Designing a minibinder for an unannotated Actinomycetes protein

The target is an unannotated protein from an Actinomycetes bacterium, possibly a single domain of it.

Target sequence: MLNGGIELAIRLLSFPSPVIIACPGHAIAMGVFLLQSCDYRIGVAGNYKYLANEVAIGMTMPHSTIEILRQRITPAALSRAVLLAETFTPENGVETGFVDRVVTTEAELMPVALEFAKSSSALNAAAHSASKNRLRGDVLAAIRAGLTKDIQDWKKLFLTS

Starting binder sequence: DEDDDEDVLLLRDLARRFFGPDSSVRLVEVERTGDRRIVVLELSFPDPDGDSFTIYLILVLDD

Folding the sequences together gives this model.
């Protein structure tokens, strides 16, 4: 269920070396949370959706997923994403904080991602890892605390349904 | 590199356990750059419309 996807997101956010995500299309539900869990995020221009659809399908947004979005997207986008289930796109994805870069064609995606990874590999490994821990220490604490609450909420839901 | 393999296997295991049997994590590329490696993992998940969607994780790993 959602718990395992959040554990994957936590592992990516705390990963000791650079993590680039290349998203050739849609990022919906867990996909959009994983998109927000990487160090550099690349999308492709086109009619694609970046969407947390929980409220649109009648589910309350889990605490953990709100915290995953909060650390990367703008506060205004966060409000619309969480409360109104707004669909975002590659066209507005950089300005709203859903991605870092959008390439014009899918064919360009992996070459750009690999070139960025090569550039990132020249960074001092210990400095990268230590800086990431400082950057994301409070973020990871908030996500883990949220997940604990989410697990309790999901247990109550299963017991009462 | 045992650490690199362990991290890839862990990511694969997490994806399969929590997205179900229709999800996959596949190693699709390994490239060396200096004393480090670049590993590309393909993650494929079912989407709400019944197709799958794909993302790629590009990891920079120590040798």
């Amino acid at each position: 269920m959602l718990n395992g996807g959040i554990e994957l997101a936590i592992r990516l956010l705390s990963f000791p070396s650079p993590v680039i995500i290349a998203c050739p299309g849609h990022a919906i539900a867990m996909g959009v949370f994983l998109l927000q869990s990487c160090d550099y995020r690349i999308g492709v221009a086109g009619n694609y959706k970046y969407l947390a659809n929980e409220v649109a399908i009648g589910m309350t947004m889990p605490h953990s997923t709100i915290e995953i979005l909060r650390q990367r997207i703008t506060p205004a986008a966060l409000s619309r994403a969480v409360l109104l289930a707004e669909t975002f796109t590659p066209e507005n994805g950089v300005e709203t904080g859903f991605v870092d870069r959008v390439v014009t064609t899918e064919a360009e995606l992996m070459p750009v991602a690999l070139e960025f990874a090569k550039s990132s590999s020249a960074l001092n490994a210990a400095a990268h890892s230590a800086s990431k821990n400082r950057l994301r220490g409070d973020v990871l604490a908030a996500i883990r605390a949220g997940l604990t609450k989410d697990i309790q909420d999901w247990k109550k839901l299963f017991l009462t349904s | 590199d045992e650490d690199d393999d362990e991290d890839v296997l862990l990511l694969r295991d997490l994806a399969r356990r929590f997205f179900g049997p229709d999800s996959s994590v596949r190693l699709v590329e390994v490239e060396r750059t200096g004393d480090r490696r670049i590993v590309v993992l393909e993650l494929s998940f079912p989407d709400p419309d019944g197709d799958s969607f794909t993302i790629y994780l590009i990891l920079v790993l120590d040798d």

All structures and binding effects described here are computed predictions rather than measurements.

1. How does E29W+E31N+R36S affect binding? The binder's Glu29 grazes target Leu114, its Glu31 forms a salt bridge with target Lys118, and its Arg36 hydrogen-bonds to the backbone of target Ser121. Predicted binding is essentially unaltered, so the starting binder remains the working design. Trp29 packs against Leu114, but both polar links disappear, so gain and loss may cancel.

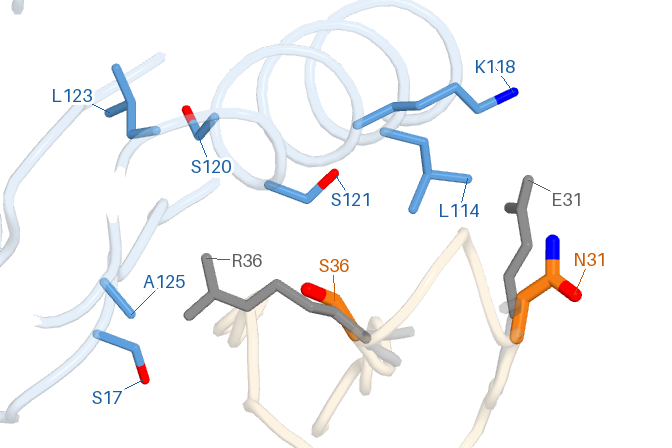
R36S and E31N are shown near target Ser121 and Lys118, with old side chains gray, new ones orange and target residues blue. Dashes in these pictures mark polar contacts in a single prediction; the text goes by what most predictions agree on, which may be fewer bonds.

2. Should we expect L11F+V60E to improve the binder? Its Leu11 brushes target Leu8, Arg11 and Leu12, while its Val60 makes backbone hydrogen bonds to target Ser17 and Pro18 and contacts Pro18, Ala117 and Ser121. No, expect no meaningful difference. Phe11 settles against target Leu8, Arg11, Leu12 and Phe15, perhaps compensating for Glu60 losing Pro18 and Ala117.

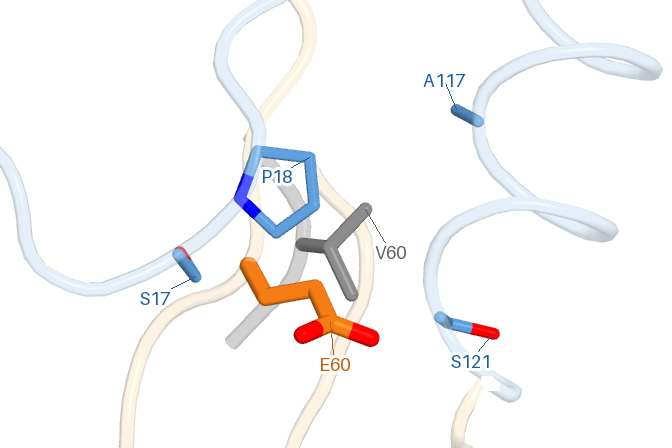
V60E is shown with target Ser17, Pro18, Ala117 and Ser121.

3. What is F18L+E31G+P48S likely to do? Binder Phe18 rests on target Gly4, binder Glu31 pairs with target Lys118, and binder Pro48 has no lasting contact. Likely nothing, the prediction says. Leu18 meets target Gly5 and Met30, while Gly31 and Ser48 have no steady partner. The salt bridge therefore seems dispensable.

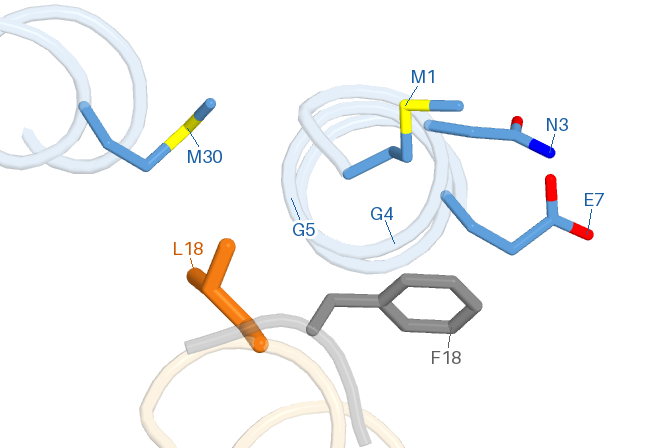
F18L is shown with target Gly4, Gly5 and Met30.

4. What is the outcome of I38K+Y56I? Binder Ile38 contacts target Ala117 and Lys118; binder Tyr56 pairs its backbone with target Ala22 and lies against Pro24 and Met110. Predicted binding is greatly impaired. Ile56 keeps the backbone bond but loses Pro24, and Lys38 sits against target Leu114 and Ala117. Removing the ring, placing a charge on a nonpolar patch, or both could be responsible.

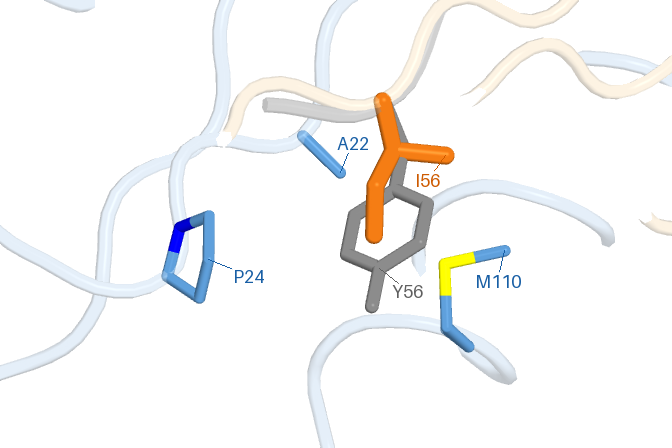
Y56I is shown with target Ala22, Pro24 and Met110.

5. Which way does binding move with E29Y, where the binder's first strand only skims target Leu114? Upward: predicted binding improves, and this mutant becomes the working design. Tyr29 packs against Leu114, and an aromatic ring probably suits leucine better than a carboxylate does. Tryptophan makes the same contact in mutant 1, where the accompanying changes may mask a benefit.

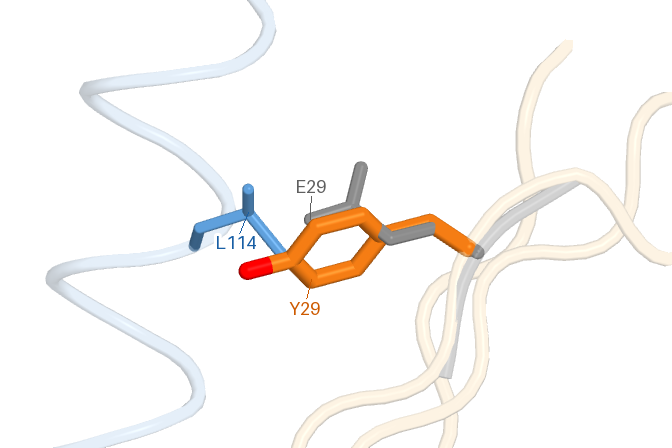
E29Y is shown with target Leu114.

6. What effect does L43V have, given that binder Leu43 only grazes target Leu8? It is neutral in the prediction, and the working design stays. Val43 has no steady target contact, which suggests that the original touch contributes little.

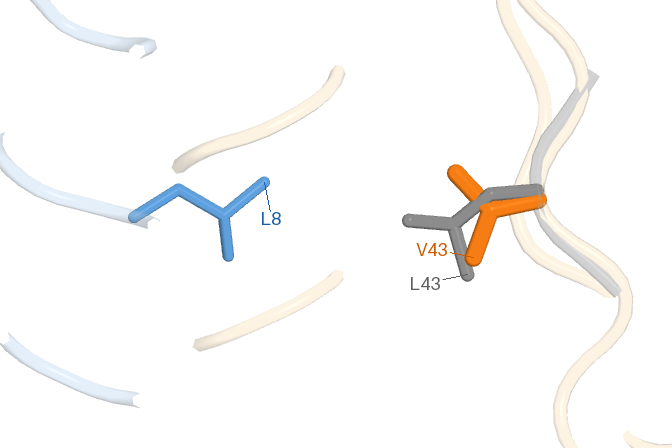
L43V is shown with target Leu8.

7. If we introduce F18A+F19L in the binder's helix, should it improve? In the working design, Phe18 contacts target Met1, Leu2, Gly5 and Met30, and Phe19 contacts target Met30 and Leu34. Yes, improvement is expected, and both changes are kept. The smaller residues touch the target only lightly, so contacts do not explain the gain. Less bulk might let the helix sit more comfortably, but neither change can be credited alone.

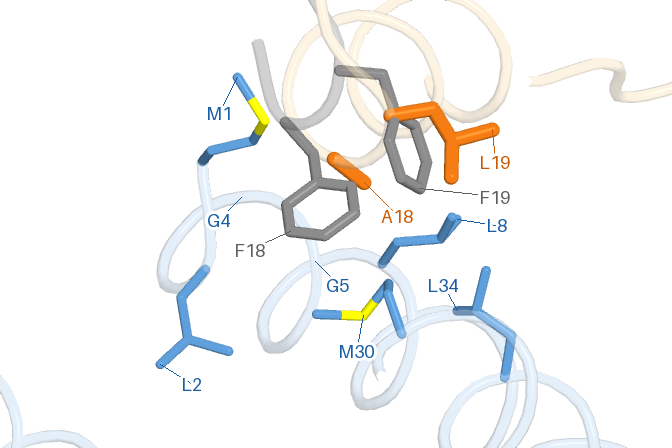
F18A+F19L is shown with target Met1, Gly5, Leu8, Met30 and Leu34.

8. What is L14H+T54M+Y56M likely to do to binding? Binder Leu14 leans on target Leu8 and Arg11, binder Thr54 brushes target Pro24, and binder Tyr56 covers target Pro24 and Met110. It is predicted to diminish binding. His14 and Met54 keep similar contacts, but Met56 loses Pro24, as isoleucine does in mutant 4. This hints that a ring against the proline matters, although neither mutant isolates it.

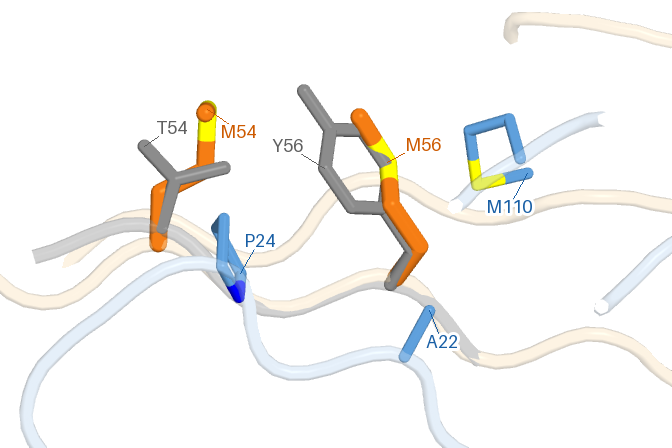
Y56M and T54M are shown with target Ala22, Pro24 and Met110.

9. What comes of V40A, which trims a binder side chain resting on target Met110? Predicted binding is about unchanged, and valine stays. Ala40 scarcely reaches Met110, a loss perhaps tolerated because binder Tyr56 also covers that methionine.

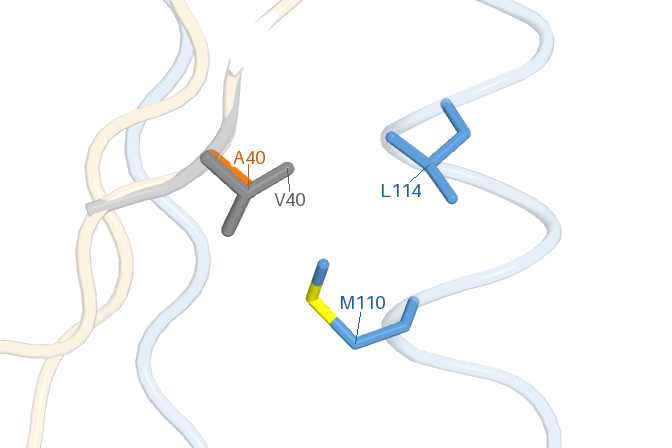
V40A is shown with target Met110 and Leu114.

10. In which direction does F53S+L57K+L61S take binding? Along the binder's third strand, Phe53 contacts target His26 and Ile28, Leu57 contacts target Leu12 and Ile21, and Leu61 contacts target Phe15. Neither direction is predicted. The serines give up their packing, and the binder shifts so that Lys57 pairs its backbone with target Ala22 and contacts Met110. The rearrangement may compensate, so this does not show that lysine suits the original site.

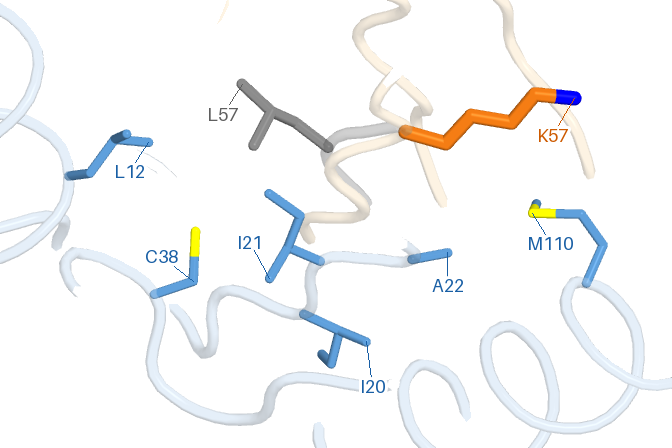
L57K is shown with target Leu12, Ile21, Ala22 and Met110.

11. How does L14E+T33V affect binding? Binder Leu14 lies against target Leu8 and Arg11, and binder Thr33 skims target Ser121. The computed effect is neutral, and neither change is kept. Glu14 forms a salt bridge with Arg11, but binder Asp7 loses its own, so one ion pair may simply replace another. Val33 makes only glancing contact.

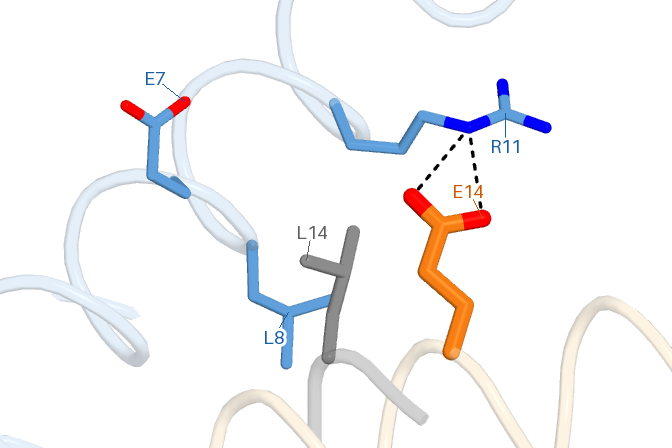
L14E is shown with target Glu7, Leu8 and Arg11.

12. Should G20M, in a binder loop with no steady target contact, bring an improvement? No, expect a decline. Met20 finds no partner either, so the contacts offer no explanation. The turn after the helix may need the backbone freedom of glycine.

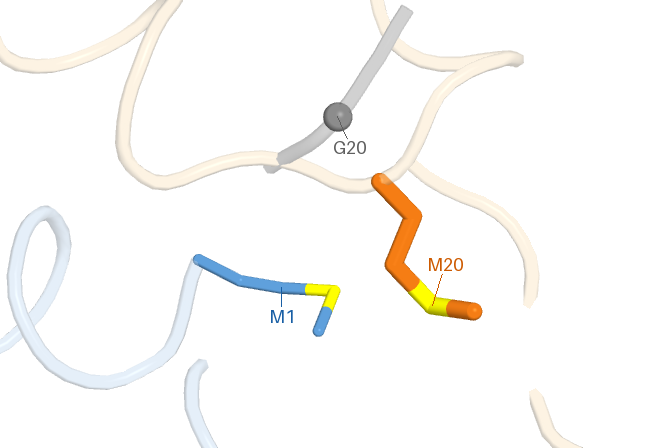
G20M is shown with target Met1.

13. What is A18P+I58W+L61R likely to do? Binder Ala18 grazes the target around Gly4, binder Ile58 pairs its backbone with target Ile20 and contacts Ile20 and Ala113, and binder Leu61 rests on target Phe15. Predicted binding falls sharply. Pro18 meets Gly4, Arg61 keeps Phe15, and Trp58 spreads onto target Ala22, Met110, Leu114 and Ala117, while binder Tyr29, Val40 and Leu57 lose packing. Tryptophan may crowd its neighbours, and proline may distort the helix.

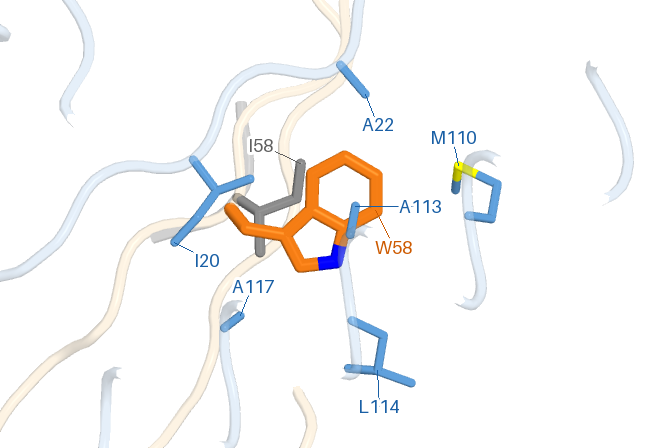
I58W is shown with target Ile20, Met110, Ala113 and Leu114.

14. What is the outcome of L14E+R36K+F53L? Binder Leu14 touches target Leu8 and Arg11, binder Arg36 hydrogen-bonds to target Ser121, and binder Phe53 sits on target His26 and Ile28. Predicted binding improves, and all three changes join the working design. Glu14 takes over the Arg11 salt bridge, Lys36 touches Ser121 without the hydrogen bond, and Leu53 keeps both partners. The helix also gains packing on target Leu8 and Phe15. The same bridge brings no net gain in mutant 11, so the other changes or the combination may matter.

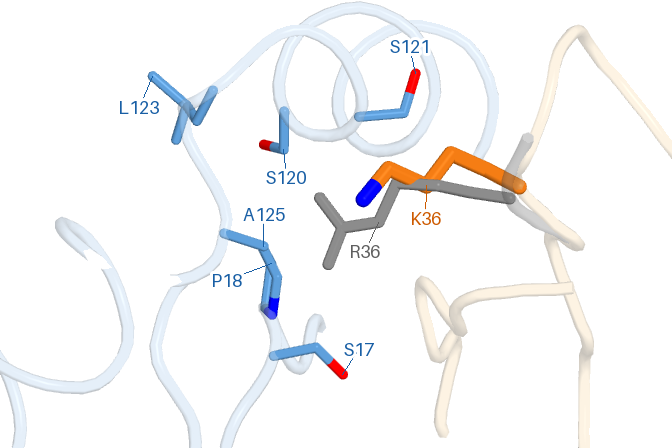
R36K is shown with target Ser17, Pro18 and Ser121.

15. Which way does D47T+I55L+D62P move binding? Binder Asp47 brushes target Ile28, binder Ile55 contacts target Ile21 and Leu34, and binder Asp62 has no steady partner. Predicted binding stays about level, and the changes are set aside. Leu55 additionally reaches target Cys23 and Gly31, while Thr47 and Pro62 add no contact. Isoleucine may already fill this nonpolar site well enough.

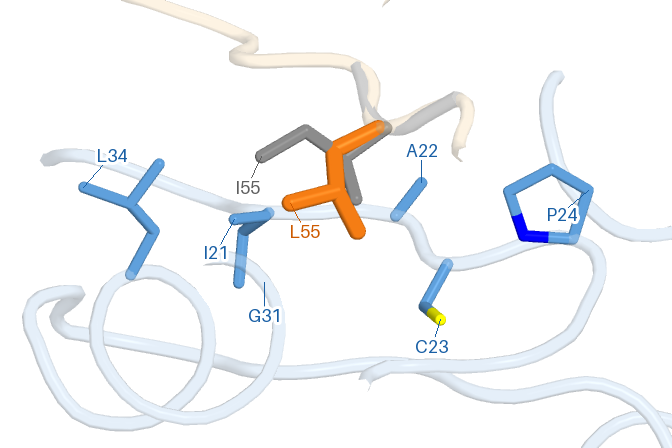
I55L is shown with target Ile21, Cys23, Gly31 and Leu34.

16. What effect does L19V have, now that binder Leu19 rests against target Leu8? It is unfavourable: predicted binding suffers, and leucine stays. Val19 hardly reaches Leu8, and binder Pro48 loses target Ala29. Valine's shorter reach and weaker preference for helices are both plausible causes.

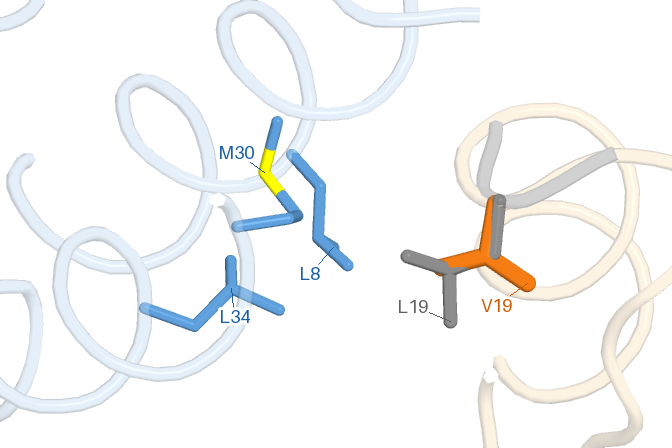
L19V is shown with target Leu8, Met30 and Leu34.

The best design overall is mutant 14, which carries L14E+F18A+F19L+E29Y+R36K+F53L. It is predicted to bind far better than the starting binder, and its interface is modelled with confidence.

Final binder sequence: DEDDDEDVLLLRDEARRALGPDSSVRLVYVERTGDKRIVVLELSFPDPDGDSLTIYLILVLDD

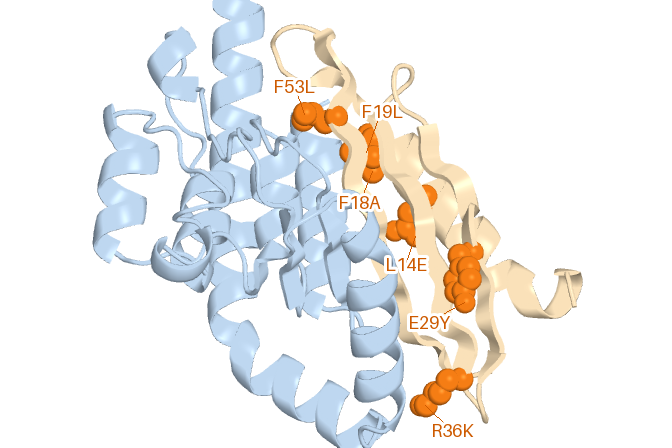
The final complex is shown with the target pale blue, the binder pale orange and side chains that differ from the start as orange spheres.

What does this target want from a binder? The predictions favor a strand whose residues 56, 58 and 60 pair backbones with target Ala22, Ile20 and Pro18. Medium-sized hydrophobic side chains at binder positions 55 and 57 to 61 cover the surrounding surface, and an aromatic residue at 56 appears to suit target Pro24. Tyrosine at binder position 29, against target Leu114, is the only gain traced to a single change.

In the binder's helix, the predictions favor alanine at 18 together with leucine at 19, both against target Leu8, followed by glycine at 20. Glutamate at 14 pairs with target Arg11, though its predicted benefit appears only alongside lysine at 36 and leucine at 53.

The predictions disfavor valine at binder position 19 and methionine at 20. Less certainly, because these changes come in groups, they also disfavor losing the ring at 56, or introducing lysine at 38, proline at 18 or tryptophan at 58. Side chains that fit seem to matter more here than side chains that simply touch more of the target.